# A nanobody against a halobacterial UspA domain

The surface covered by this nanobody (VHH) was largely helical, with exposed tryptophans and a leucine set among charged side chains, most of them glutamates. It belongs to a UspA domain-containing protein from Halobacteria. All structures and binding effects described here were computed, and none was measured at the bench.

Target sequence: MAKEMLVPFDGSERSRRALEYTLTEYPEAAITAIHVLNPAEWGYNSTGSGLGKRWYEEAREESEEVRAEATALAEEHGATVSTTTADGTPGETIAEYVAEHDVDHVAIGSHGRSGPKRLLLGSVAETVARSVSIPVTIIG

Starting nanobody: EVQLVESGGGLVQPGRSLTLSCAASGFTISDTNMAWYRQAPGKQRELVAAIFRGGTDFADSVKGRFTISRDNAKNSIYLQMNSLRPEDTALYYCAAVLRDKSNFRWGQGTQVTVSS

In silico complex, binder last:
Amino acid sequence: MAKEMLVPFDGSERSRRALEYTLTEYPEAAITAIHVLNPAEWGYNSTGSGLGKRWYEEAREESEEVRAEATALAEEHGATVSTTTADGTPGETIAEYVAEHDVDHVAIGSHGRSGPKRLLLGSVAETVARSVSIPVTIIG
Amino acid sequence: EVQLVESGGGLVQPGRSLTLSCAASGFTISDTNMAWYRQAPGKQRELVAAIFRGGTDFADSVKGRFTISRDNAKNSIYLQMNSLRPEDTALYYCAAVLRDKSNFRWGQGTQVTVSS
Repeated sequence: MAKEMLVPFDGSERSRRALEYTLTEYPEAAITAIHVLNPAEWGYNSTGSGLGKRWYEEAREESEEVRAEATALAEEHGATVSTTTADGTPGETIAEYVAEHDVDHVAIGSHGRSGPKRLLLGSVAETVARSVSIPVTIIG
Repeated sequence: EVQLVESGGGLVQPGRSLTLSCAASGFTISDTNMAWYRQAPGKQRELVAAIFRGGTDFADSVKGRFTISRDNAKNSIYLQMNSLRPEDTALYYCAAVLRDKSNFRWGQGTQVTVSS
């Protein structure tokens, strides 16, 4: 029975490494690359004005390009992946997806460190590992 | 390394103007969606203005008073703030959405204080 693997993918080098790892180590798996957009980061919840909605719609349109990168990477390995975009807080959204779709294994890159806010934000990978009961591989 | 560096903040009287600058390095701004956010003490961060491939847009609270522009030669965007009010007092952040990373990049912020 083929494993159902979930790979959070945002186009960063670490997320690309996580997808490559999964394609290489689990060539028979059914792999889904999930791109999570956080409405709060995009200012959606401050949007009585419509600006946040337009700004977020740009993000969703650009998500199609991110998902195409996952597909292209899989094609370089002679494989296919399913792709999807979901909205929400990244760690919680990934955990919800795992529960709803009978995912067997998550392979996730550590999100990159950038700017002074690194110390104020928990790792998405850490949140997922604490929140799900299935194996989680973290690729650094 | 990707960096965004804001400048131009300060203390101004109501009704006056300021121009904020955001200098980008490590990427080219010409095709990058960019925005200004602000956060007042005790308030949530809010989106103020954005510049897209398809144009610009603004929060209702600043529409008609603020403009946003980019200068590709200086790899910078600007927020021109006219008719400033005390409620515009906030820490203003520049943000960019990098396509090949799908995450925001944030600057450190520049303080604008509007007080008589």

Numbering runs sequentially along each chain and follows no antibody scheme. At the start, binder residues N33, A35, L47, A50, F52, V97 and F104 surrounded target W55, and framework Y37 hydrogen-bonded to it. Each trial was compared with the parent sequence, meaning the best design up to that point.

## CDR2 and target R54

In trial 1, F to Y at position 52 with D to K at position 57 compromised predicted affinity. Binder F52 had lain against target R54, W55 and E58, while binder D57 formed a salt bridge with that arginine. The variant could not be placed reliably, but lysine would plausibly have turned the attraction into repulsion.

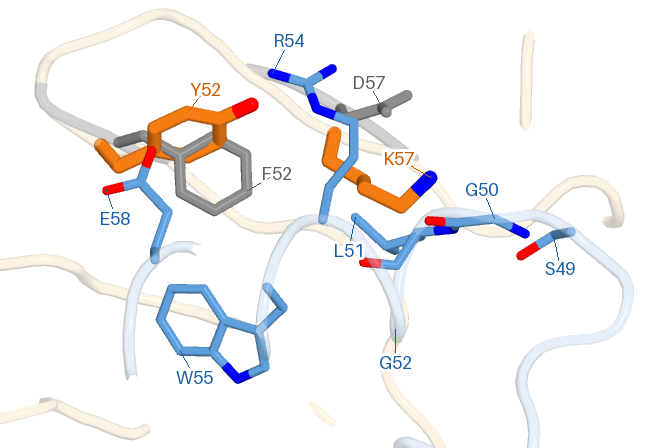
F to Y at position 52 and D to K at position 57 on the parent's pose, with old side chains gray, new ones orange and target residues, including R54, W55 and E58, blue. In every panel, a dashed line is a polar contact in that particular model; the text counts only contacts that most of the models share.

Given F to H at position 52 and the same D to K at position 57, the binder in trial 2 was expected to bind less strongly. Again no dependable pose emerged. The shared lysine was a natural suspect, although histidine also offers less hydrophobic surface than phenylalanine.

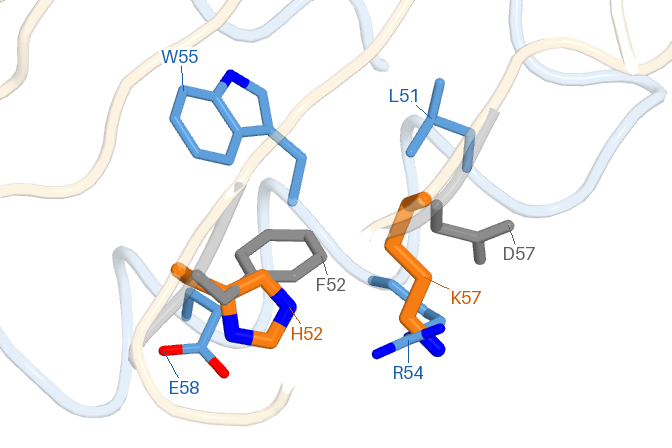
F to H at position 52 and D to K at position 57 on the parent's pose, beside target L51, R54, W55 and E58.

For modelled binding, trial 3's F to Y at position 52 with F to Y at position 58 was harmful. Binder F58 had only grazed target L51, and the variant's placement was uncertain. Because binder D57 was retained, the added hydroxyls evidently carried a cost of their own, perhaps from burying a polar group.

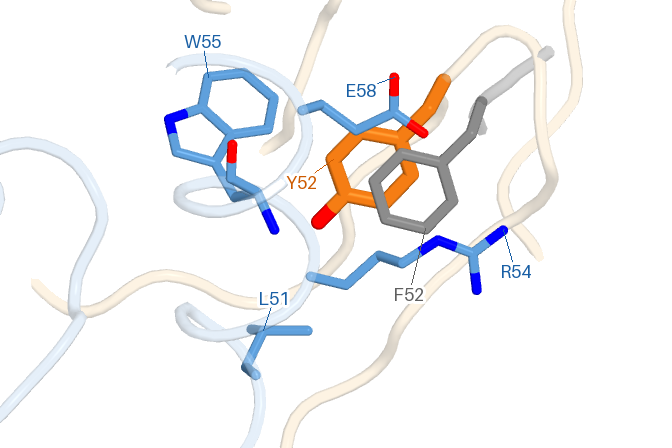
F to Y at position 52, with target L51, R54, W55 and E58.

## The loops around target W42 and W55

Trial 4 combined R to I at position 53 with F to L at position 104, and predicted binding improved relative to the parent sequence. Binder R53 had just brushed target E65, and isoleucine found no consistent partner. The leucine kept phenylalanine's contacts with target W42 and W55 but left E41.

Elsewhere, binder V97 reached target E62 and binder N103 reached target R113, while the binder lost its N33 hydrogen bond to target E62 and its D57 salt bridge. This mixed exchange did not clearly explain the gain. Both substitutions were carried forward.

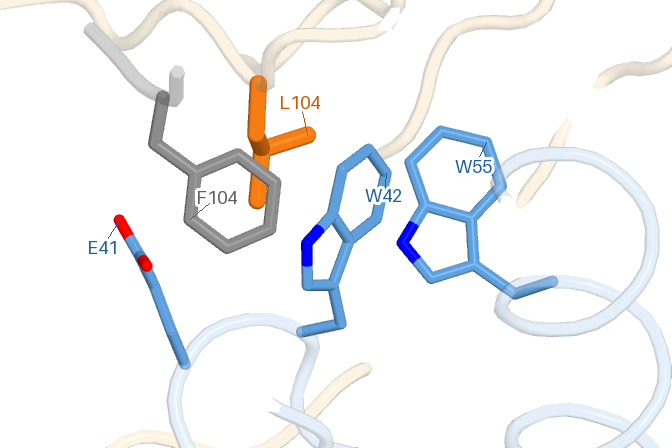
F to L at position 104, with target E41, W42 and W55.

Carrying N to I at position 33, S to W at position 102 and N to D at position 103, the trial 5 binder was predicted to bind worse than the parent sequence. The original residues had touched target W55, V66 and R113, respectively. With no trustworthy new pose, crowding by the tryptophan remained only one possible cause.

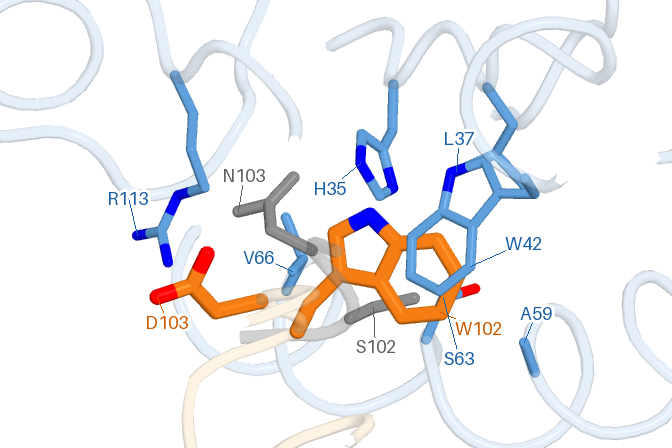
S to W at position 102 and N to D at position 103, with target residues including W42, V66 and R113.

In trial 6, L to N at position 104 greatly destabilized the modelled complex. Leucine had rested on target W42 and W55, and the variant had no convincing placement. This lone substitution suggested that the two rings needed a hydrophobic neighbour, which a polar amide of similar size could not supply.

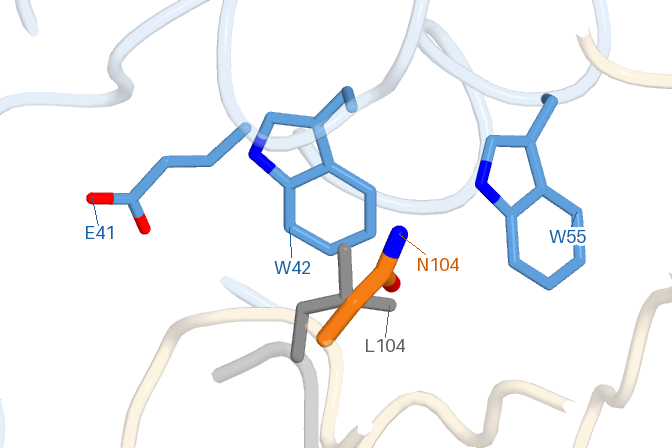
L to N at position 104, with target E41, W42 and W55.

Trial 7's N to A at position 33, I to R at position 53 and D to G at position 100 boosted predicted affinity. Alanine kept the contact with target W55 and added E58, whereas the restored arginine had no steady partner. The aspartate had skimmed target E69, so glycine may have relieved repulsion, and its backbone hydrogen-bonded to target E62. Target R54 also regained its salt bridge with binder D57 and bonded to the backbone of binder G54. All three substitutions were kept, their separate contributions unresolved.

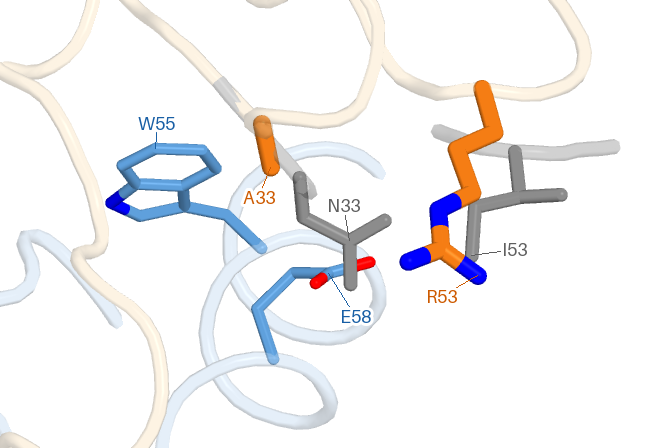
N to A at position 33 and I to R at position 53, with target W55 and E58.

Edited by V to R at position 97 in trial 8, the binder was expected to bind far more strongly. Valine had touched target W42, W55 and E62. Arginine lay along target W55 and A59, hydrogen-bonded to the W55 backbone and formed a salt bridge with E62. Its aliphatic stem and charged tip apparently suited this boundary between aromatic and acidic surface.

The pose shifted too, pairing binder R53 with target E65 and binder R99 with target E69, although binder A33 lost target E58 and binder G100 lost target E62. This variant became the parent sequence.

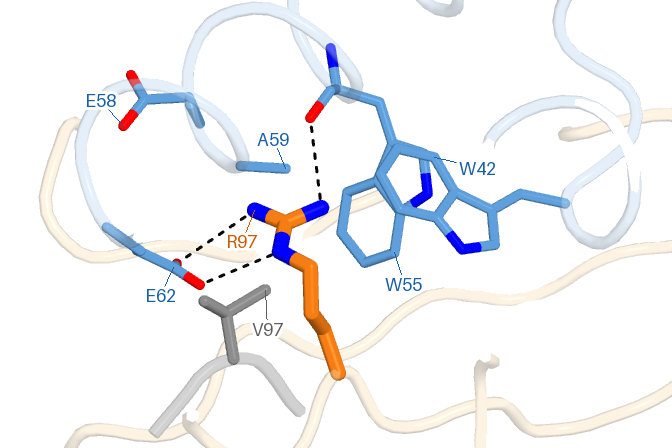
V to R at position 97, with target W42, W55, E58, A59 and E62.

## CDR3 and the target strand

For predicted binding, N to G at position 103 in trial 9 was very harmful. Asparagine had hydrogen-bonded to target N38 and leaned on E41, whereas glycine scarcely reached E41 and W42. Binder G100 exchanged its bond to target H35 for bonds to D10 and R14, and binder S102 lost its bond to target V36. The asparagine therefore probably helped hold the loop against the strand.

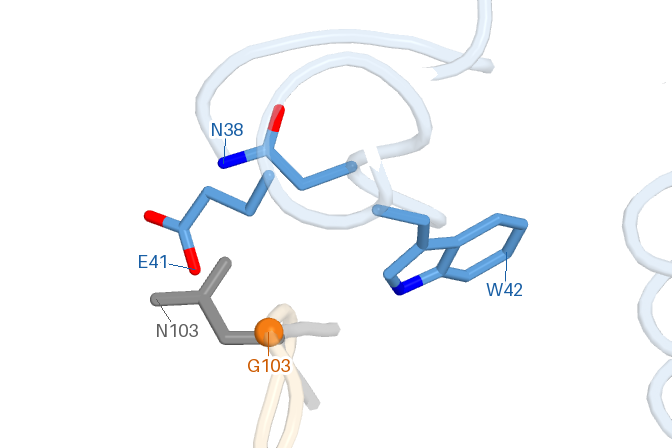
N to G at position 103, with target N38, E41 and W42.

Trial 10 paired A to S at position 33 with G to H at position 100, and computed binding weakened sharply relative to the parent sequence. Serine stayed on target W55 and added a hydrogen bond to E58. Histidine settled against target E65, giving up glycine's backbone bond to target H35. The pose moved and binder R53 and R99 lost their salt bridges, which may have outweighed a new one between binder R97 and target E58.

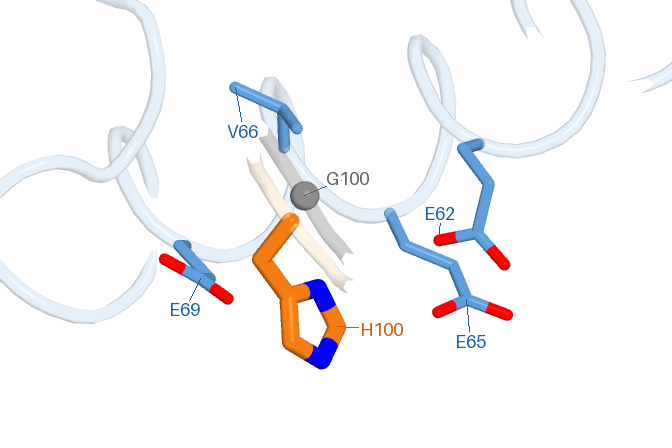
G to H at position 100, with the parent laid onto the new pose beside target E62, E65, V66 and E69.

Carrying G to D at position 55 and S to F at position 102, the trial 11 binder was predicted to bind far worse than the parent sequence. Binder G55 had hardly met target R54. Binder S102, however, had nestled against target L37 and P90, bonding through its hydroxyl to the target's V36 backbone and through its own backbone to target N38 and W42. The variant gave no reliable pose, and a phenyl ring was plausibly too large for that niche.

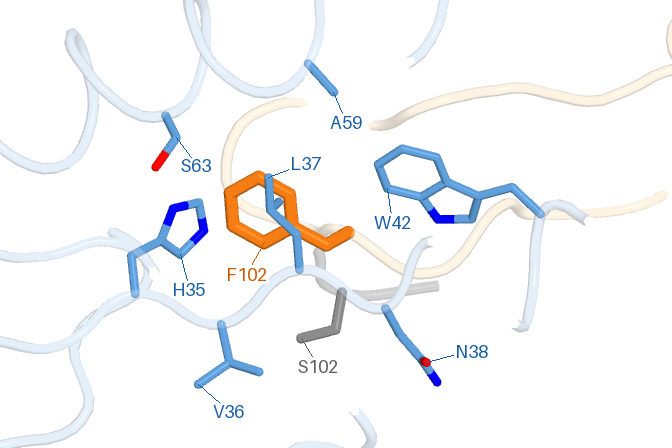
S to F at position 102 on the parent's pose, with target residues including V36, L37, N38 and W42.

In trial 12, A to V at position 33 with G to S at position 100 strongly destabilized the modelled complex. Valine still touched target W55, and serine kept the bond to target H35 while adding others to D10 and E62. However, binder Y37 and R97 both lost their hydrogen bonds to target W55, and binder S102 left target L37. Extra bulk at either position may have disturbed the central fit.

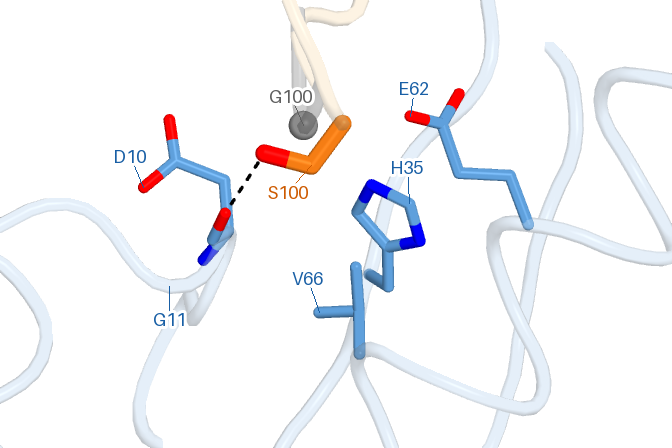
G to S at position 100, with target D10, G11, H35, E62 and V66.

## The W55 pocket and its charged flanks

Trial 13's A to Y at position 50, R to Y at position 99 and G to L at position 100 severely compromised predicted affinity. The alanine had sat against target W55, the arginine had touched target V66 and paired with E69, and the glycine had bonded to target H35. No credible pose remained, so crowding and loss of the charge pair could not be told apart as causes.

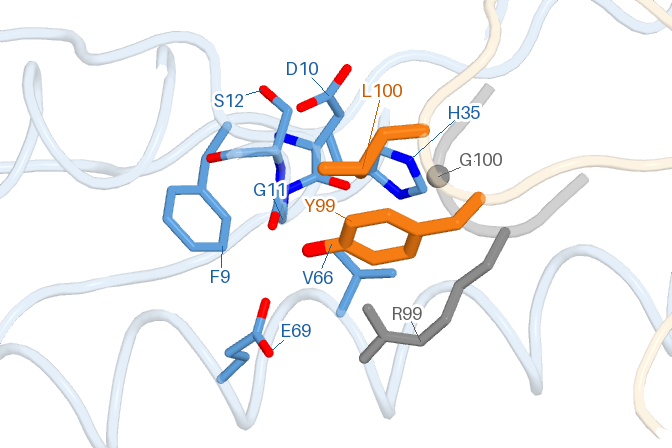
R to Y at position 99 and G to L at position 100 on the parent's pose, with target residues including D10, H35, V66 and E69.

With F to A at position 52, D to F at position 57 and R to K at position 99, the binder in trial 14 was expected to bind far less strongly. Alanine reached target E58 but no longer R54 or W55. The new phenylalanine touched target L51, R54 and E58 but could not replace aspartate's salt bridge, and the backbone of binder G54 switched from target R54 to E58. Lysine preserved the contacts with target V66 and E69, making CDR2 the likelier source of the loss.

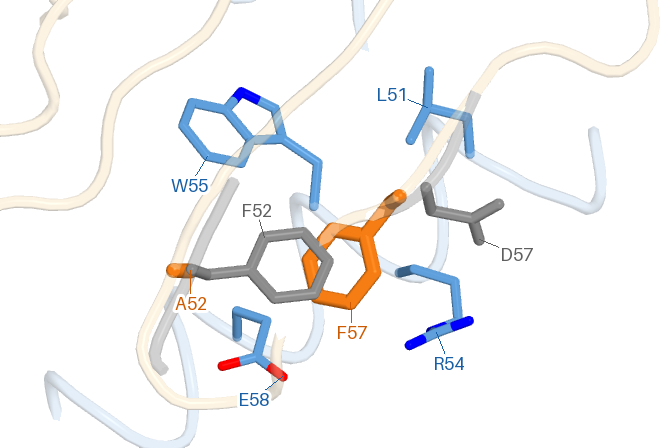
F to A at position 52 and D to F at position 57, with target L51, R54, W55 and E58.

For computed binding, D to Y at position 57 with S to D at position 102 in trial 15 was very harmful. The variant could not be positioned with confidence. Tyrosine removed the charge that had paired with target R54, and aspartate presumably fitted poorly where serine had lain against target L37 and P90.

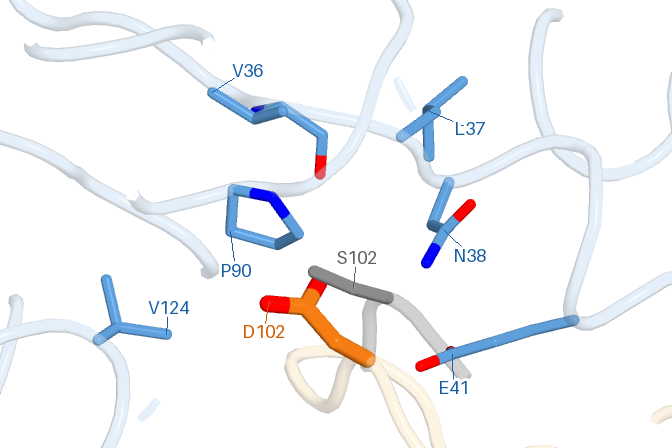
S to D at position 102, with target residues including V36, L37, N38, E41 and P90.

## The interface as a whole

The best design was that of trial 8, predicted to bind far better than the start and with a confidently modelled interface. It carried N to A at position 33, V to R at position 97, D to G at position 100 and F to L at position 104.

Final nanobody: EVQLVESGGGLVQPGRSLTLSCAASGFTISDTAMAWYRQAPGKQRELVAAIFRGGTDFADSVKGRFTISRDNAKNSIYLQMNSLRPEDTALYYCAARLRGKSNLRWGQGTQVTVSS

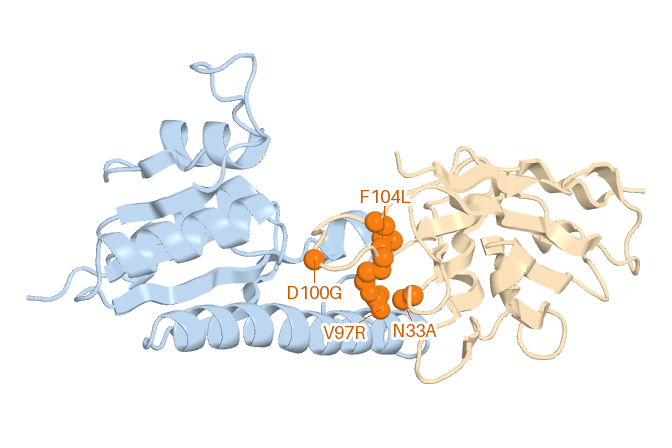
The whole final complex, with the target pale blue, the binder pale orange and side chains that differ from the start as orange spheres.

The predictions favored a binder that enclosed target W55 with small residues at positions 33, 35 and 50, hydrophobic ones at 47, 52 and 104, and a hydrogen-bonding tyrosine at 37. Around that core they favored complementary charges: binder R97, R53 and R99 facing target E62, E65 and E69, and binder D57 facing target R54. Beside the target strand, they favored a compact glycine, serine and asparagine at binder positions 100 to 103.

The evidence was cleanest for binder R97, N103 and L104, whose positions were each varied alone, while the rest relied on combined substitutions or contacts. The models argued against a polar amide at 104, glycine at 103, added bulk at 100 or 102, and replacing the phenylalanine at 52 or the acid at 57.